# A helical minibinder against a Flavobacterium nucleotidyltransferase domain

The target, a nucleotidyltransferase domain-containing protein from Flavobacterium: MKNFEIYTKWISDNINSENFLLAFVFGSVVRNVENPNDCDLLLVTKLQTNSDLWKLMRMENEVLKQKFYTNFELELSIQLLSEEEFSEDLSFIKLTLKSPKILLINKLNIK

The starting design, a minibinder of 90 residues: MKKKEKKKKIEIKLEKAAPNFFQDYFEVVRLLKAKENEEAKTAIKKFLKSAEEFEKVLKEADPKDEDVKELKEDFFRALKKIEKLIKEAQ

A model of the two together, with the target as the first chain:
């Protein structure tokens, strides 16, 4: 069994899908790079970045990172974007989307 | 020989440096738009450091690679947007 399946299942079980439009794991963990330094997670929410709920979600993400490290001794690196920020269609997003990844939540119907 | 290993090493560096840069970019934009100018000063210092690291990797990358070209364009656009927002906050 590939190591990333353990990580992606845990992440799926520990995030609330109602909060996110998009969630995927990418980077060295998905490529099975020997001894990855972290697990990379991209999250897209419809919350606005100036809202109290956004601030709460950022605090919840810090708790999630702590729990992930406790279980796997691996850093969870989280990129949290608003829908507006994701829609800027920056090249790093495009590059990440065409790279190997594991989709956990896909309400935006990306490939 | 070492060309294949160097290309893979550079791709791994970009996979880390680009998200780090744009994470810091978004944080500066968020803080400046919210008029949190004191917090923005700290975020700008972090952004400039990750920008330096990203630029270093971009210079090592193949300039003919279309993905690299797009990353460079977005890198400079992001720098210009931050400069504009800083000027407007003054």
């Amino acid at each position: 069994m590939k190591n990333f399946e353990i990580y992606t299942k845990w992440i799926s079980d520990n995030i609330n899908s109602e909060n996110f439009l998009l969630a995927f794991v990418f980077g060295s963990v998905v490529r099975n790079v020997e001894n990855p330094n972290d697990c990379d997670l991209l999250l897209v929410t419809k919350l606005q970045t100036n809202s109290d709920l956004w601030k709460l979600m950022r605090m919840e993400n810090e708790v999630l990172k702590q729990k992930f490290y406790t279980n796997f001794e691996l850093e969870l690196s989280i990129q949290l974007l608003s829908e507006e920020e994701f829609s800027e269609d920056l090249s790093f997003i495009k590059l990440t989307l065409k790279s190997p990844k594991i989709l956990l939540i896909n309400k935006l119907n990306i490939k | 020989m070492k060309k294949k290993e160097k290309k893979k090493k550079i791709e791994i560096k970009l996979e880390k440096a680009a998200p780090n840069f744009f994470q810091d970019y978004f944080e500066v934009v968020r803080l400046l738009k919210a008029k949190e100018n004191e917090e923005a000063k700290t975020a700008i210092k972090k952004f400039l450091k990750s920008a330096e690291e990203f630029e270093k990797v971009l210079k090592e990358a193949d300039p003919k690679d279309e993905d690299v070209k797009e990353l460079k364009e977005d890198f400079f656009r992001a720098l210009k947007k931050i400069e504009k927002l800083i000027k407007e906050a003054q």

The site centers on a nonpolar patch formed by the target's Leu81, Leu90, Phe92 and Leu95, bordered by polar residues such as Arg31, Asp38, Asp40, Arg58, Gln79, Glu85 and Ser91. The binder lays its first helix across the site, while its third helix meets the target from Leu90 to Lys98.

All structures and effects on binding described here come from computation, not experiment. Each trial makes two swaps in the template, the best design so far, and they are carried forward only if they improve on it.

## The first helix and the nonpolar patch

In trial 1, the E15I and F22Y variant is predicted to bind about as well as the template. The binder's Glu15 touches the target's Gly27 and forms a salt bridge with Arg31; isoleucine simply packs against both. Tyr22 keeps the phenylalanine's contacts with target Leu90 and Phe92. The bridge seems dispensable, or at least replaceable by packing.

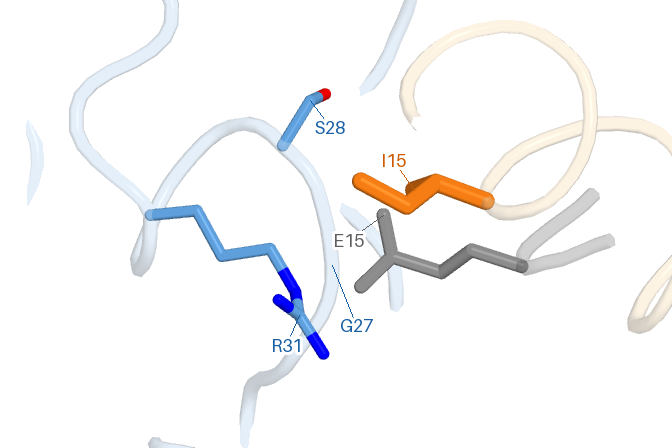
E15I beside target Gly27, Ser28 and Arg31, with the old side chain gray, the new one orange and target residues blue. Dashes in these pictures mark polar contacts in a single prediction; a bond that most other predictions lack is treated as absent in the text.

Trial 2 changes the binder by E27V and R30Q, and a large impairment of binding is predicted. Valine gives up Glu27's salt bridge to target Arg58. The binder's Arg30, although near that same positive charge, packs on target Thr49 and Trp54, hydrogen-bonds to the Leu80 backbone and pairs with Glu85. The shorter, neutral glutamine keeps only Thr49. Either loss could be responsible.

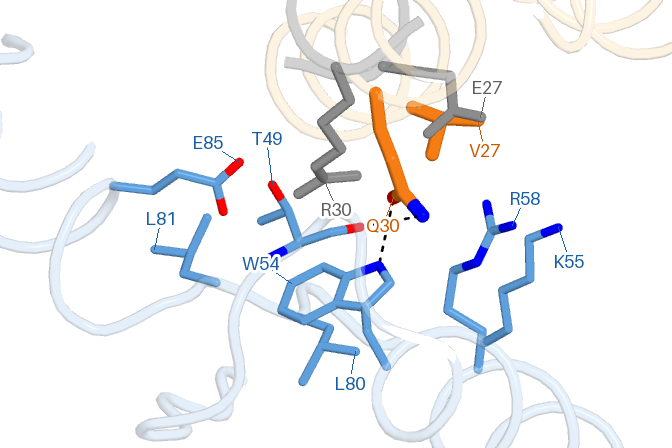
R30Q and E27V with target Thr49, Trp54, Arg58, Leu80 and Glu85.

Relative to the template, A18V with F26S in trial 3 strongly disfavors the modelled complex. The binder's Phe26 rests on target Leu81, Glu85, Leu90 and Phe92, whereas serine offers just a hydrogen bond to Glu85. Neighboring Arg30 also loses its polar links. Val18 reaches target Phe92 better than alanine does, but apparently cannot make up for the uncovered patch.

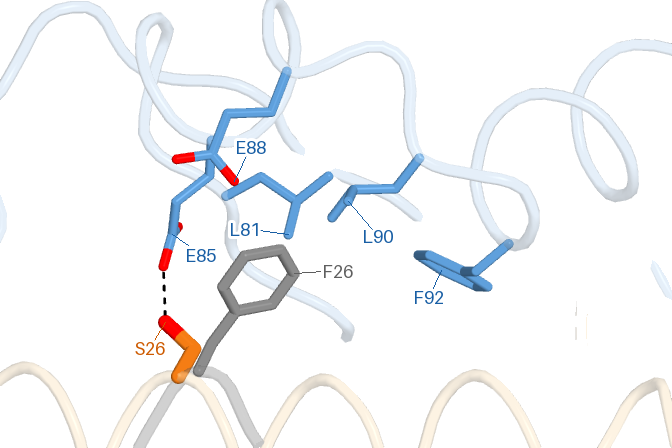
F26S among target Leu81, Glu85, Glu88, Leu90 and Phe92.

Trial 4, F22W with E27F, gives a binder that is likely looser than the template by computation. Tryptophan finds no partners beyond target Leu90 and Phe92, and Phe27 leans on target Arg58 without offering a countercharge. Binder Phe26 loses target Phe92, and binder Lys16 loses Asp40. The added bulk may disturb the fit nearby.

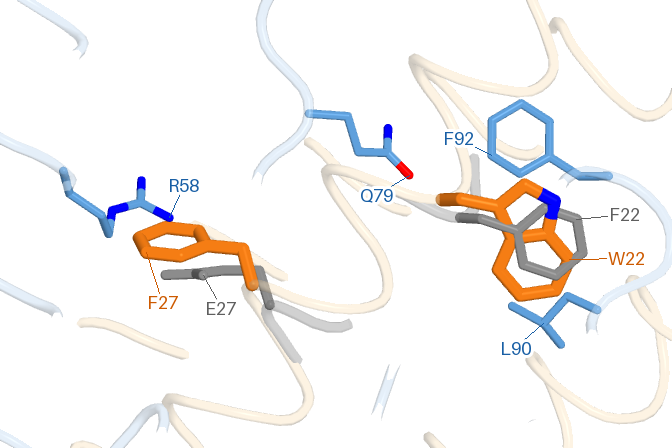
F22W and E27F with target Arg58, Gln79, Leu90 and Phe92.

According to the prediction, F26L with E27Q in trial 5 leaves the binder no better or worse at holding the target. Gln27 replaces the salt bridge to target Arg58 with a hydrogen bond, so a neutral polar group may suffice. Leu26 retains only target Glu85 among the ring's partners, and the contacts do not explain why this costs so little.

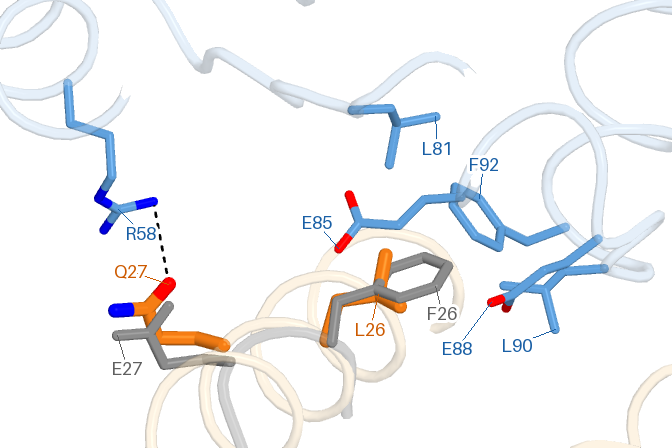
F26L and E27Q with target Arg58, Leu81, Glu85, Leu90 and Phe92.

In trial 6, the calculations indicate that F26L with R30V disfavors complex formation. Leu26 again packs only on target Glu85. Val30 touches target Thr49 but forfeits Trp54 and the polar links to Leu80 and Glu85. Since F26L is tolerated alongside E27Q, the missing arginine is the likelier cause.

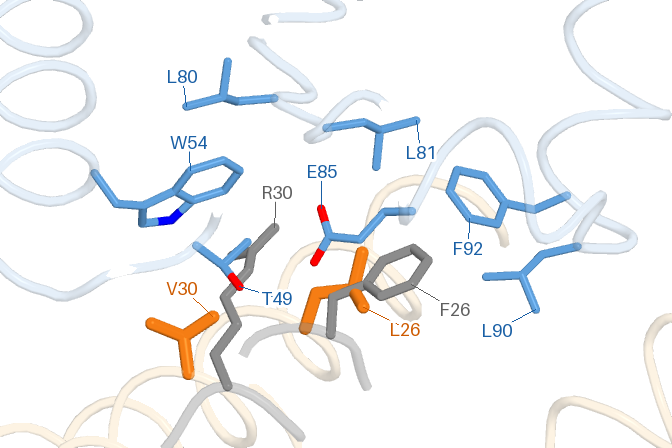
R30V and F26L with target Thr49, Trp54, Leu80, Leu81 and Glu85.

## The Ser91 region and the Arg31 edge

The F26I and E70Q variant of trial 7 is predicted to bind far worse. Ile26 only grazes the patch, perhaps because branching close to the backbone suits it less than leucine's shape does. On the third helix, Gln70 loses the glutamate's salt bridge to target Lys94 and its backbone hydrogen bond to Ser91. Both helices lose contact, so the blame cannot be assigned.

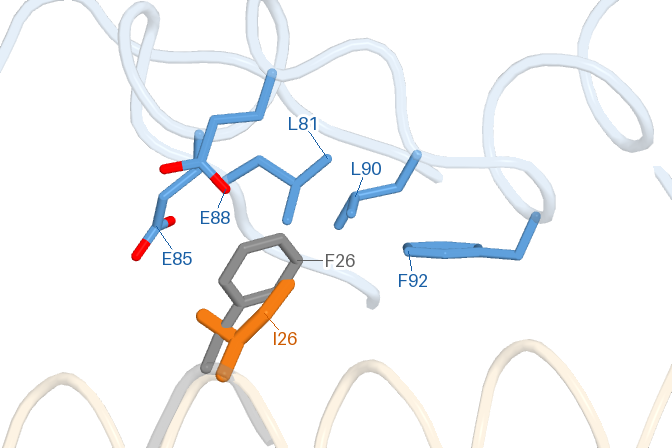
F26I with target Leu81, Glu85, Glu88, Leu90 and Phe92.

Trial 8 introduces E15Y and D74V, with no net effect on computed binding. Tyr15 packs on target Gly27, Arg31 and Ser99 and hydrogen-bonds to the latter two. Val74 packs on target Leu90 and Ser91 but cannot make the aspartate's hydrogen bonds to the Ser91 backbone and side chain. Gains and losses may cancel.

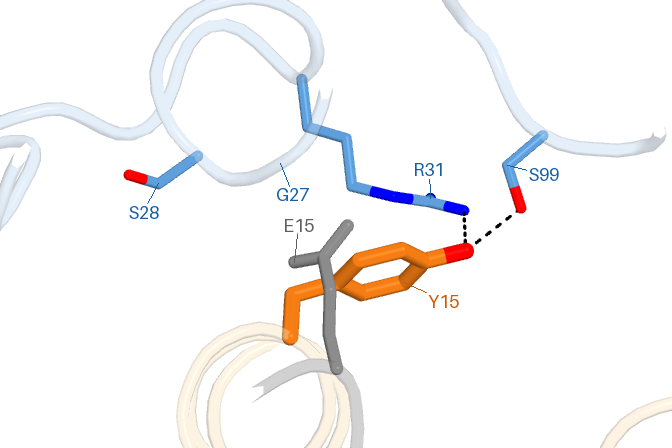
E15Y with target Gly27, Ser28, Arg31 and Ser99.

Relative to the template, E15V with Q23H in trial 9 strongly favors the modelled complex, and this design becomes the template. Val15 leaves the Arg31 edge for the target's Phe26 and Leu95, nonpolar partners well suited to a small hydrophobic side chain. His23 preserves the glutamine's hydrogen bond and packing with target Gln79, and binder Pro19 now packs on target Phe26 and Gln79. Closer seating of the helix is a plausible explanation, though neither swap is tested alone.

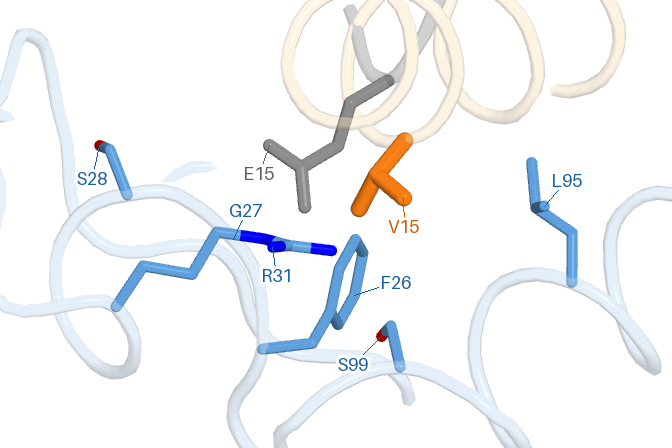
E15V with target Phe26, Gly27, Arg31, Leu95 and Ser99.

Trial 10 combines F22Y and E36K, and the predicted binder is much looser. Tyr22 keeps target Phe92 but loses Leu90. Lys36, in a binder loop that had no steady contact, brings a positive charge near target Lys55. Binder Val15 also slips from target Phe26 and Leu95 toward Gly27 and Arg31. F22Y is tolerated in trial 1, so repulsion or the changed setting may be at fault.

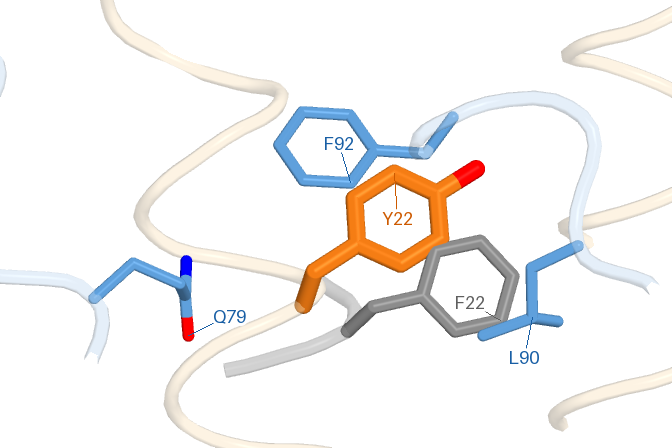
F22Y with target Gln79, Leu90 and Phe92.

## The charged flanks and the aromatic center

According to the prediction, R30T with D67W in trial 11 makes the binder far worse at holding the target. No reliable bound arrangement emerges, so the new contacts are unknown. The swaps remove Arg30, with its network around target Glu85, and Asp67, which pairs with target Lys98. Losing charged anchors on both helices may be too much.

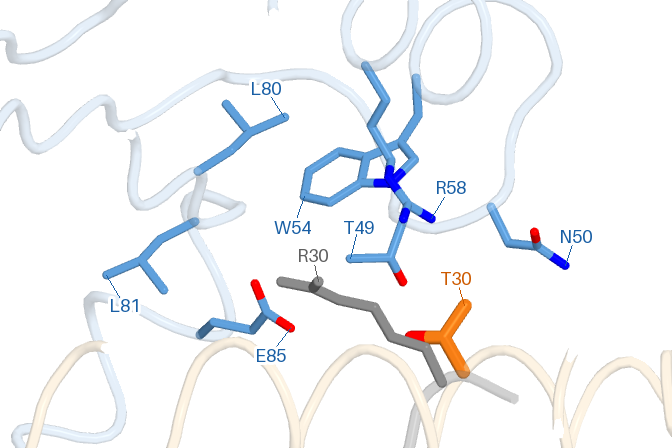
R30T with target Thr49, Trp54, Arg58, Leu80 and Glu85.

The calculations for trial 12 indicate that I12M with L71V disfavors complex formation. Met12 adds target Gly27 to the isoleucine's contact with Arg31. Val71 packs on target Ser91 and gains a backbone hydrogen bond to it, but falls short of Phe92, which leucine reaches. That lost nonpolar contact is the more evident cost.

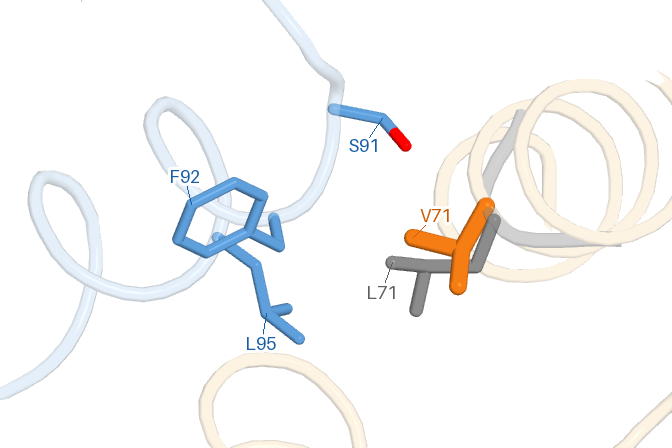
L71V with target Ser91, Phe92 and Leu95.

In trial 13, the A18M and F26Y variant is expected to bind far worse. Met18 packs on target Phe92, which alanine hardly touches, while Tyr26 loses both Phe92 and Glu88. Binder Val15 again leaves target Phe26 and Leu95. The longer side chain at 18 or the added hydroxyl at 26 may push the helix out of position.

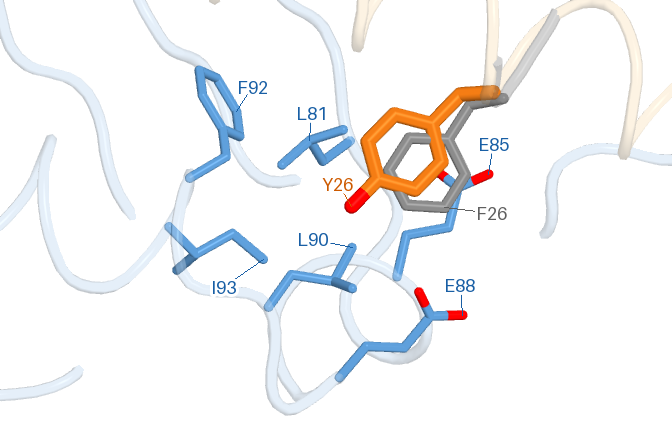
F26Y with target Leu81, Glu85, Glu88, Leu90 and Phe92.

## Around the target's Phe26 and Gln79

Trial 14 changes the binder by I12L and P19N. Predicted binding is enhanced, and this design becomes the template. Leu12 extends the packing on target Arg31 to Gly27 and Ser28. Asn19 keeps the proline's contacts with target Phe26 and Phe92, and adds hydrogen bonds to Gln79 and Thr96 that proline's side chain cannot make. Binder Lys16 gains a hydrogen bond to target Ser77, though His23 draws away from Gln79. Both swaps may contribute.

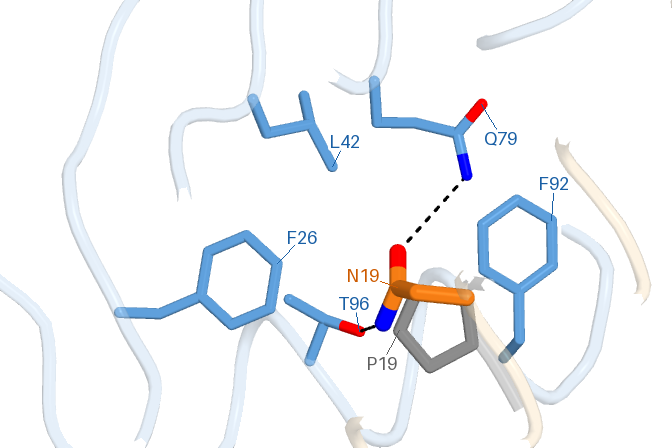
P19N with target Phe26, Leu42, Gln79, Phe92 and Thr96.

Relative to the template, V15G with A18L in trial 15 strongly disfavors the computed complex. Glycine has no side chain to lay against target Phe26 and Leu95, and tends to weaken helices. Leu18 reaches target Phe92, but binder Leu12 loses Gly27, Ser28 and Arg31. This end of the helix appears to lift away.

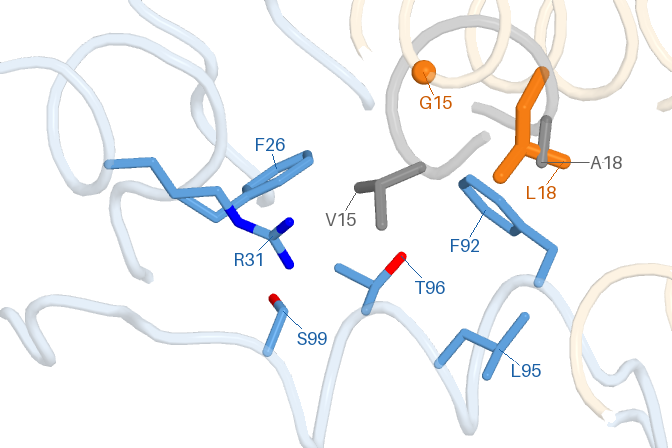
V15G and A18L with target Phe26, Arg31, Phe92 and Leu95.

Trial 16, N19Q with H23Q, gives a binder predicted to be much looser. Gln19 still packs on target Phe26 and Phe92 but loses the hydrogen bonds to Gln79 and Thr96. Position 23 only brushes target Ile78 and Gln79 with either residue. The likelier cause is therefore at 19, where an extra methylene may misplace the amide.

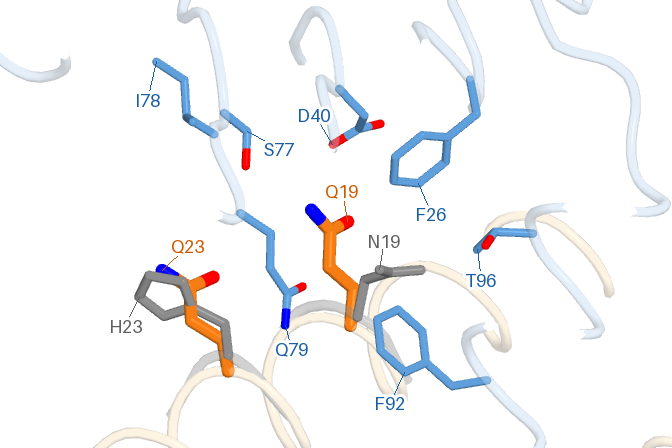
N19Q and H23Q with target Phe26, Ile78, Gln79, Phe92 and Thr96.

According to the prediction, L12Q with D74I in trial 17 makes the binder far worse at holding the target. Gln12 keeps only target Arg31. Ile74 loses the hydrogen bonds to target Ser91 and, unlike valine in trial 8, finds no steady packing instead. Binder Asn19 also loses its bond to target Thr96, so the damage seems to spread beyond the swapped positions.

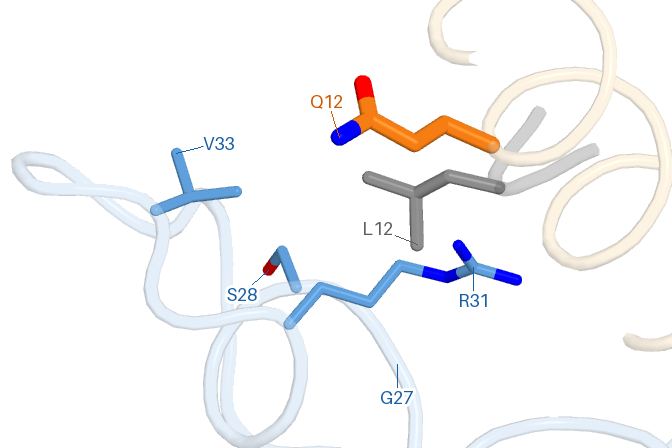
L12Q with target Gly27, Ser28, Arg31 and Val33.

## What the site asks of a binder

The best design comes from trial 14 and carries I12L, E15V, P19N and Q23H. Its modelled interface is confident, and it is predicted to bind far better than the starting design.

Its sequence: MKKKEKKKKIELKLVKAANNFFHDYFEVVRLLKAKENEEAKTAIKKFLKSAEEFEKVLKEADPKDEDVKELKEDFFRALKKIEKLIKEAQ

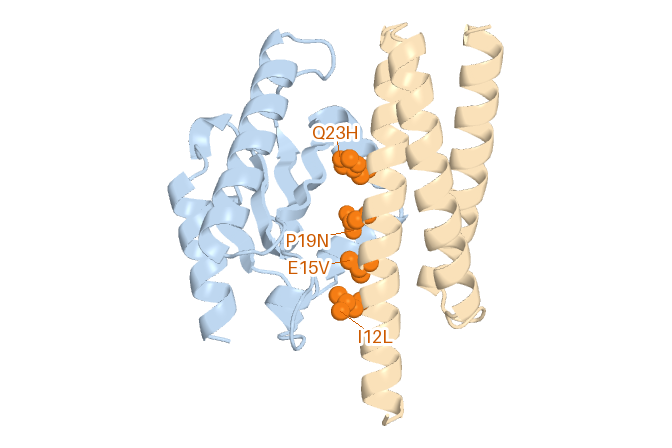
The whole final complex, with the target pale blue, the binder pale orange and side chains that differ from the start as orange spheres.

Because the swaps come in pairs, preferences at single positions remain inferences. Along the first helix, the predictions favor leucine at 12 against target Gly27, Ser28 and Arg31, valine at 15 against target Phe26 and Leu95, and asparagine at 19 to bond with Gln79 and Thr96. They favor keeping the binder's Phe22, Phe26 and Leu71 around target Phe92, although tyrosine at 22 and leucine at 26 are each tolerated in one pairing.

At the margins, they favor arginine at 30 for target Trp54, Leu80 and Glu85, and glutamate or glutamine at 27 for Arg58. The best design also retains Lys16 opposite target Asp38 and Asp40, Asp67 opposite Lys98, and Asp74 bonded to Ser91.

The predictions argue against shortening binder residues 30 or 71, against glycine at 15 or glutamine at 12 or 19, and against serine, isoleucine or tyrosine at 26. Every variant that enlarges Ala18 fares far worse despite added contact with target Phe92, and a positive charge near target Lys55 is also suspect. Overall, they favor side chains sized to the nonpolar patch, with polar groups that just reach their partners around it.